# A minibinder against myophilin-like isoform X2

The target was myophilin-like isoform X2, from Mollusca.

Target sequence: MGLLRHVTSRSLQVISVLLKNTGLTSSDLHFRTVCFPSSSYPSPQTSTMTEKVRASKSGLGYEIEKKMENNYDKEEAAGTPEAIRVWINAIVEGIHETAASSHQADLHKWLKDGICLCKLINKLLESDGKGKISYQKKVANSFVGMANIQAYNDGCEKYGLPKESLFQSVDLWEGRKGPFLNVINGLHSLGCLANTKGKMPKYTGQLAPKADME

Starting binder: MDEFIIEMIYLIVIFAVERSREILISIVNKFIGYMKENGLNSKEIQKLYREMLDSAERYFDEGDEDAFEDLVEDMGKLLLAVIEEVRRRNQ

Predicted starting complex, target first:
Amino acid sequence: MGLLRHVTSRSLQVISVLLKNTGLTSSDLHFRTVCFPSSSYPSPQTSTMTEKVRASKSGLGYEIEKKMENNYDKEEAAGTPEAIRVWINAIVEGIHETAASSHQADLHKWLKDGICLCKLINKLLESDGKGKISYQKKVANSFVGMANIQAYNDGCEKYGLPKESLFQSVDLWEGRKGPFLNVINGLHSLGCLANTKGKMPKYTGQLAPKADME
Amino acid sequence: MDEFIIEMIYLIVIFAVERSREILISIVNKFIGYMKENGLNSKEIQKLYREMLDSAERYFDEGDEDAFEDLVEDMGKLLLAVIEEVRRRNQ
Repeated sequence: MGLLRHVTSRSLQVISVLLKNTGLTSSDLHFRTVCFPSSSYPSPQTSTMTEKVRASKSGLGYEIEKKMENNYDKEEAAGTPEAIRVWINAIVEGIHETAASSHQADLHKWLKDGICLCKLINKLLESDGKGKISYQKKVANSFVGMANIQAYNDGCEKYGLPKESLFQSVDLWEGRKGPFLNVINGLHSLGCLANTKGKMPKYTGQLAPKADME
Repeated sequence: MDEFIIEMIYLIVIFAVERSREILISIVNKFIGYMKENGLNSKEIQKLYREMLDSAERYFDEGDEDAFEDLVEDMGKLLLAVIEEVRRRNQ
């Protein structure tokens, strides 16, 4: 009930039609989160706050993004993106286009539609005896691409990657160097997890020394 | 089916409040998964799905604030079309 007080008149009409057509009430929606927890129920407050802070070009957001860019440069110098490229290439060879370059812009172009990553995580899930995730092989716009990236993240969680190791869909899709550090760190964590499960070929990347990071 | 419908209505309500790109992505993923799993690929459903994505691009990528209400409406239309197709198949 309290959620609906923040909804515009037009949106409320849509919701009312849906509830009436299905025989559901507002209270049925309230009990949904208690009785049937779902990975499809993201934290609305967390998502909103994260987007505002990360996207800012003034104040704290700008300083955070600039530090991430500097840290990305250190990871590039340490060879982490190259190790990731080699590892992913080896796993997806024969089922997806491989990348010849680990330059940030080339990795972005290669990975942004989420298709390569979904194929990657499905190979890992299959080798771990787990079910595959669904994704779209045709990406006509940004939302289908970001949906694929989120499906990849769901697959990573299923594979055993902790939530703090996941990157946001916009970190990959938008391709800004600072936020792309989250992509590199997430893929590094996945490679390390795959190694602990005995997945071949071994991921060999190493993060830059932490003493050089903020 | 009832679980999918409940979850989708809940996410649409949350989206109508939060206007979050991440919630929209969750909605799109659940539609894609459900429609693929159930073979829901009629011309009407594909058209409504594309219209929802077009409204999403207008709102989030083009900054057209008026597209928000269109997007919520498109989500509702697609969900109703999915429900109606499933009901038709059970006749």

Every structure and binding outcome here was predicted, and nothing was measured.

## The nonpolar patch under helix 1

The first variant made the mutation I9Q in binder helix 1, where isoleucine lay against target L18, T22 and L29. It was predicted to bind far worse, and the starting design remained the current lead. No reliable pose emerged. Glutamine probably brought a polar amide into a greasy patch that could not repay the loss of its water.

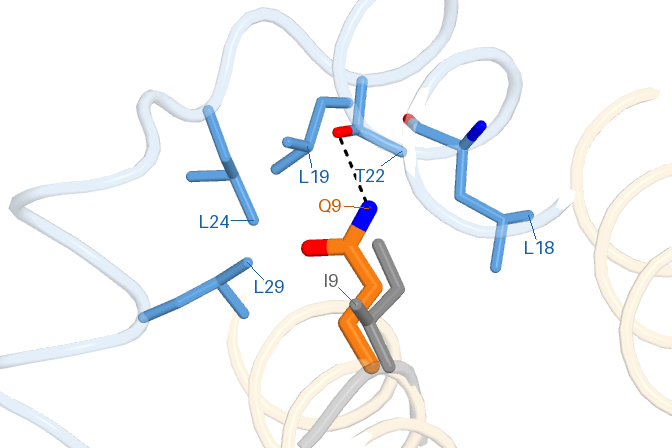
I9Q near target L18, T22 and L29, with the old side chain gray, the new one orange and target residues blue. The close-ups each come from a single predicted structure, whose polar contacts are dashed; only those that persist from model to model count as bonds in the text.

I9Q was then paired with L24F in helix 2, whose leucine touched target F143. The calculation strongly disfavored the pair, again without a dependable pose. Since I9Q alone had done similar harm, this said little about L24F.

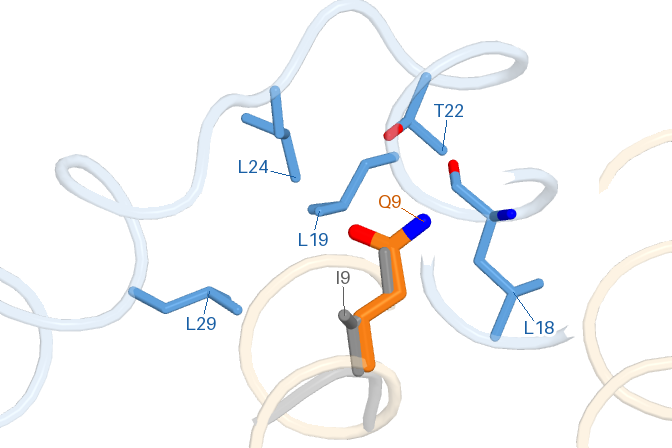
I9Q overlaid on the earlier pose, beside target L18, T22 and L29.

## Helix 2 and the surface around target F143

Another variant combined L24F with I25V and E69D. Binder I25 rested on target M146, A147 and Q150, while E69, in helix 4, hydrogen-bonded to target T8 and S11. The combination was expected to hurt and was set aside. Its pose was uncertain, and no single mutation could be blamed.

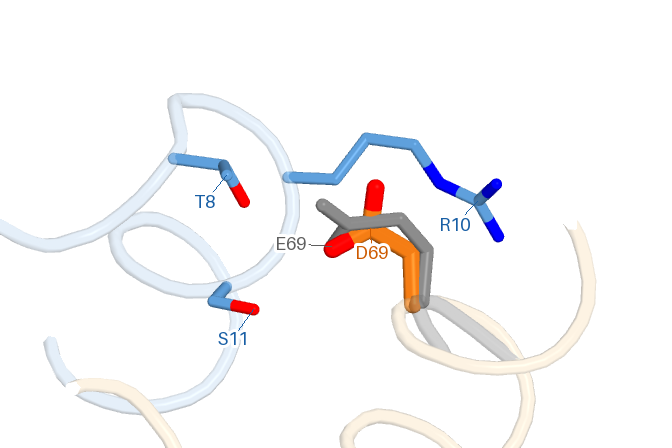
E69D overlaid on the earlier pose, with target T8, R10 and S11.

I25L moved the branch point of the side chain lying on target M146, A147 and Q150. Predicted binding was about the same, and the mutation was not kept. Leucine retained M146 but traded the others for F143, apparently an even exchange.

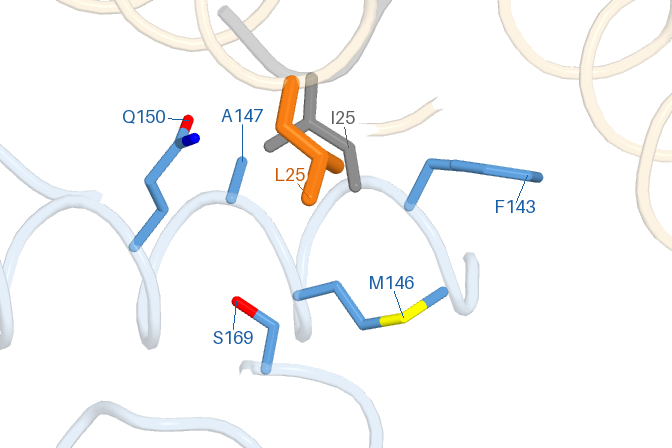
I25L among target F143, M146, A147 and Q150.

I25V was next joined by N29K, replacing an asparagine that hydrogen-bonded to target Q150 and the backbone of A147. This variant was predicted to bind better and became the current lead. Valine kept the isoleucine's partners and added F143. Lysine lay along target A147, Q150 and A151 and formed a salt bridge with D154. Its long hydrocarbon stem and charged tip plausibly suited a surface ending in an acid, although the two mutations' contributions could not be separated.

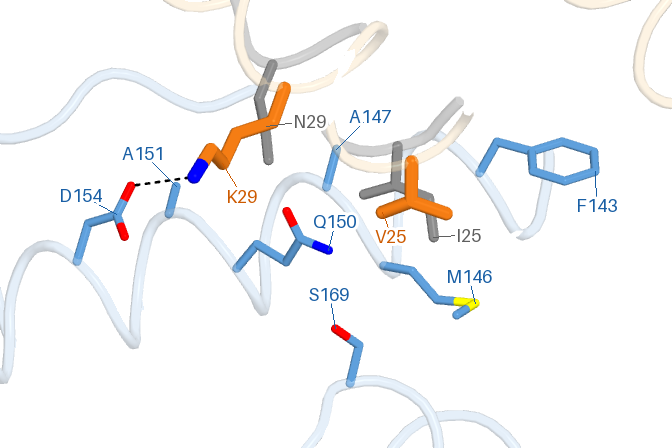
N29K and I25V with target F143, M146, A147, Q150 and D154.

R21Y replaced a helix 2 arginine that leaned on target F143. It was predicted to weaken binding greatly and was dropped. The complex could not be modelled with confidence, but a rigid ring may have fitted poorly where a flexible chain could bend around F143.

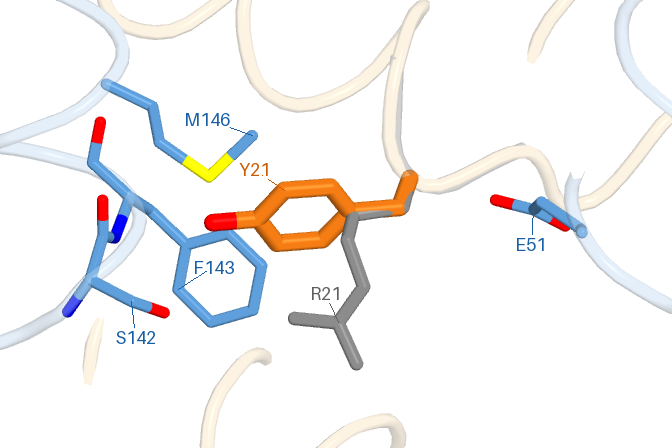
R21Y overlaid on the earlier pose, near target S142, F143 and M146.

R21F came with K29R and F68Q, altering the binder's contact with target F143, its salt bridge to D154 and a helix 4 residue that grazed S11. The variant was far inferior by the score, and the current lead stood. No trustworthy pose was found. The result echoed the earlier ring at position 21, though either companion could have contributed.

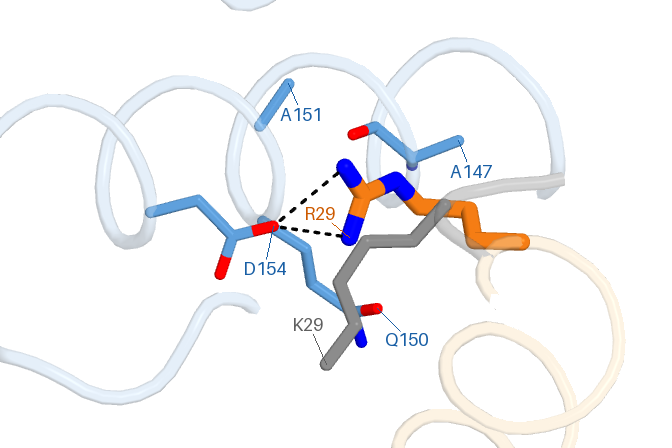
K29R beside target A147, Q150, A151 and D154.

## Helix 3 and its neighbors

E3N removed a helix 1 glutamate that paired with target R32, and the accompanying L53Y replaced a helix 3 leucine touching target V144. Together they were expected to hurt, and neither was retained. The binder took a different pose in which neither new residue held a steady contact. Lost charge pairing or the added bulk could have been responsible.

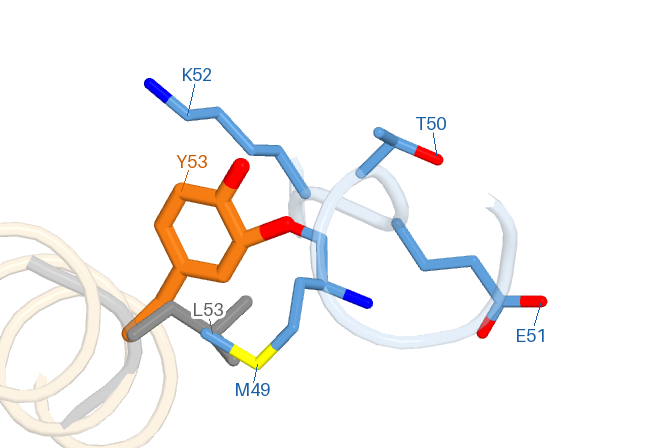
L53Y with the old binder overlaid on the new pose, near target M49, T50, E51 and K52.

A56I enlarged a helix 3 alanine that sat against target F143. It was predicted to bind much worse and was discarded. With no credible pose to inspect, crowding was the likeliest explanation: the small alanine may have left just enough room for the target's ring.

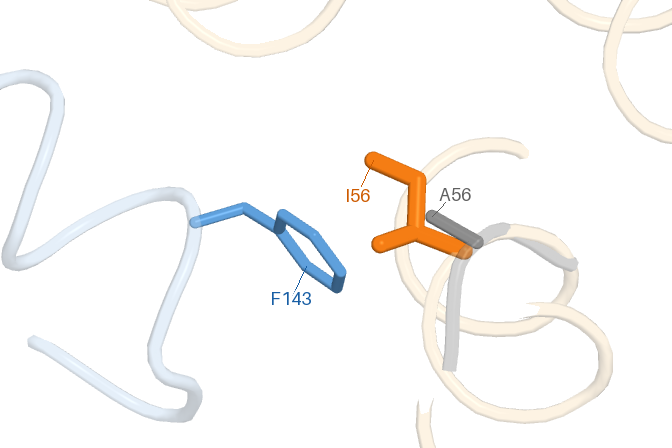
A56I overlaid on the earlier pose, next to target F143.

## Helix 4 against target V14 and L18

G76V added a side chain in helix 4, where glycine scarcely reached target V14 and L18. The calculation favored it, and it became the current lead. Valine nestled against both residues, probably filling a gap with nonpolar surface. Replacing a flexible glycine may also have steadied the helix.

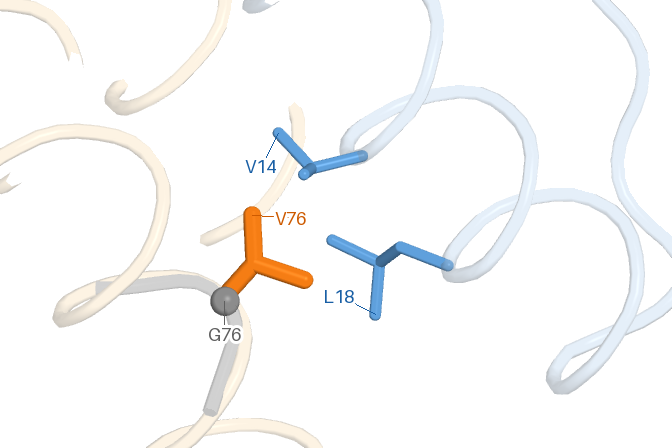
G76V facing target V14 and L18.

V76F enlarged that side chain again, alongside E7W and A16V in helix 1, whose old residues touched target F36 and V7 respectively. The set was predicted to weaken binding sharply, so the current lead was unchanged. No confident placement was obtained. All three mutations added bulk, suggesting overpacking without locating it.

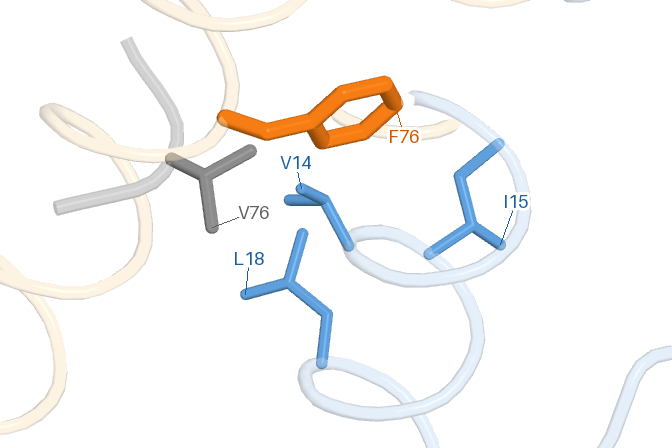
V76F with target V14, I15 and L18.

## The Y135 loop and the wider interface

S26T, I32M and G33V were made together in helix 2. Binder S26 hydrogen-bonded to target Q150, I32 lay on Y135 and Q136, and G33 only brushed S134. The variant was predicted to bind far better and took over as the current lead. Threonine preserved the hydrogen bond, methionine kept the loop contacts and also reached target A147, and valine still hardly met S134. Methionine's flexible reach or a firmer helix without glycine may have helped, but no mutation was isolated, and these modest contact changes did not fully explain so large a gain.

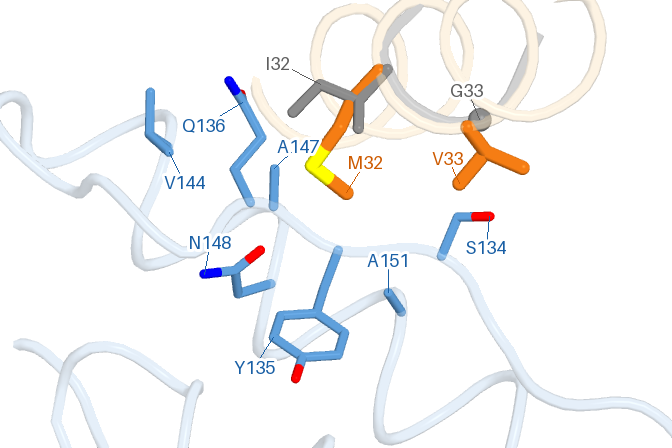
I32M and G33V near target S134, Y135, Q136 and A147.

E69D, now alone, shortened the binder glutamate that hydrogen-bonded to target T8 and S11 and lay against R10. It was neutral by the score and was not adopted. Aspartate lost the bond to the S11 backbone but kept the other interactions, so either acid seemed adequate.

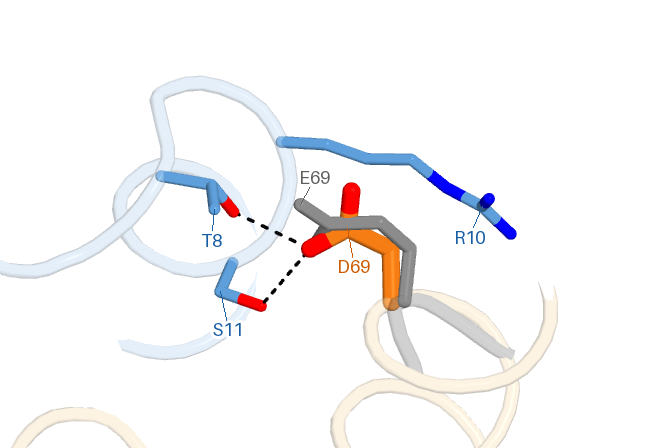
E69D beside target T8, R10 and S11.

L24F was also tried singly, replacing the binder leucine on target F143. Predicted binding hardly moved, and leucine stayed. Phenylalanine still touched F143, but binder V25 lost that contact and hydrogen bonds to target N141 and S142 disappeared, perhaps offsetting any benefit of the ring.

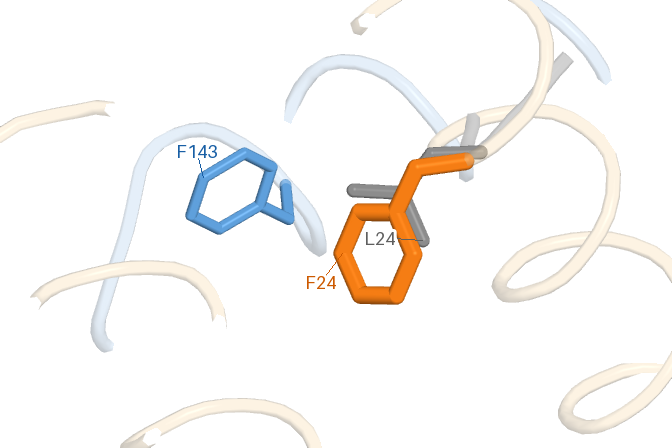
L24F against target F143.

E18L, M32W and V72Y spanned helices 1, 2 and 4. Binder E18 had no steady partner, M32 bridged target Y135, Q136 and A147, and V72 touched S11. The variant was predicted to bind worse and was not kept. In a shifted pose, leucine reached target Y41, tryptophan hydrogen-bonded to the Y135 backbone but lost A147, and tyrosine had no lasting contact. The large rings may have displaced the binder, outweighing the new interactions.

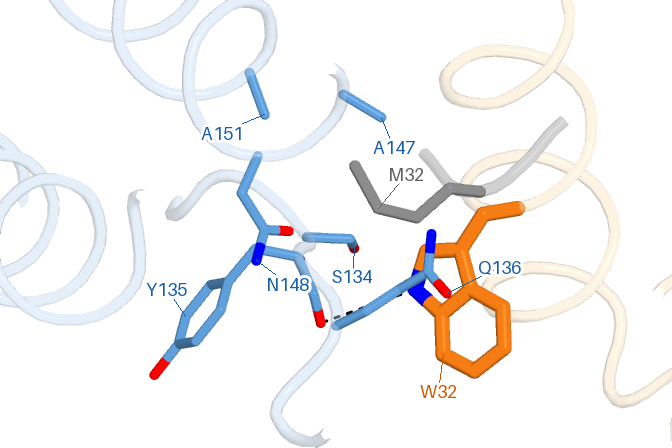
M32W with target Y135, Q136 and A147.

Y10F, A56S and D61N changed binder residues that touched target R32 and T33, rested on F143, and hydrogen-bonded to S142, respectively. The calculation rated the variant about level with the current lead, which was retained. Phenylalanine kept target R32 and exchanged T33 for L29, while serine and asparagine preserved their predecessors' contacts. Serine's tolerance fitted the idea that size limited position 56.

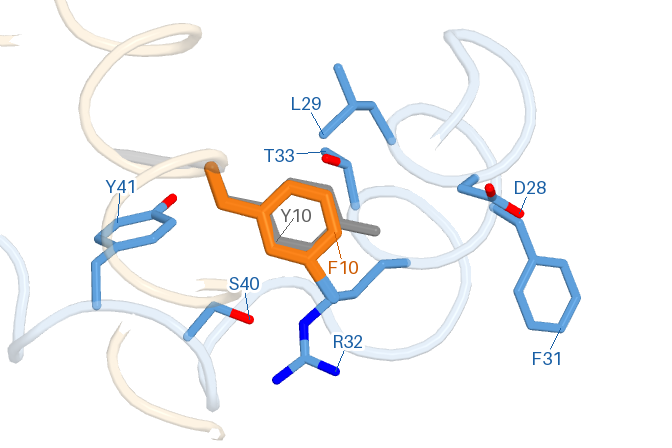
Y10F near target L29, R32, T33 and Y41.

## The complete interface

The best design carried I25V, S26T, N29K, I32M, G33V and G76V. It had a confidently modelled interface and was predicted to bind far better than the start.

Final binder: MDEFIIEMIYLIVIFAVERSREILVTIVKKFMVYMKENGLNSKEIQKLYREMLDSAERYFDEGDEDAFEDLVEDMVKLLLAVIEEVRRRNQ

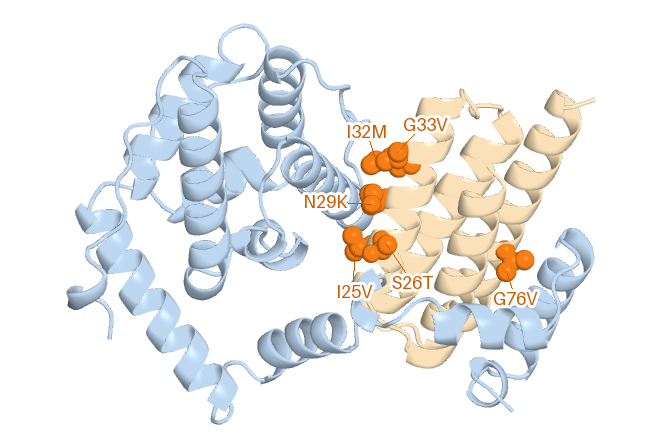
The final complex, with the target pale blue, the binder pale orange and the mutated side chains as orange spheres.

The predictions favored covering two largely nonpolar areas with side chains of moderate size. Around target V14, L18 and T22, they preferred isoleucine to glutamine at binder position 9 and valine to glycine at 76. Around target F143, they favored flexible arginine at 21 and a small residue at 56, and accepted leucine or phenylalanine at 24 and an aliphatic residue at 25.

Along helix 2, the favored combinations placed a hydroxyl at 26 toward target Q150, lysine at 29 toward D154, and methionine at 32 between Y135 and A147. Either acid served at 69, beside target T8 and S11.

The calculations argued against a polar amide at 9, an aromatic ring at 21 and bulk at 56. Large rings at 7, 32, 53, 72 and 76 also appeared in disfavored variants, but only alongside other mutations, making them weaker warnings.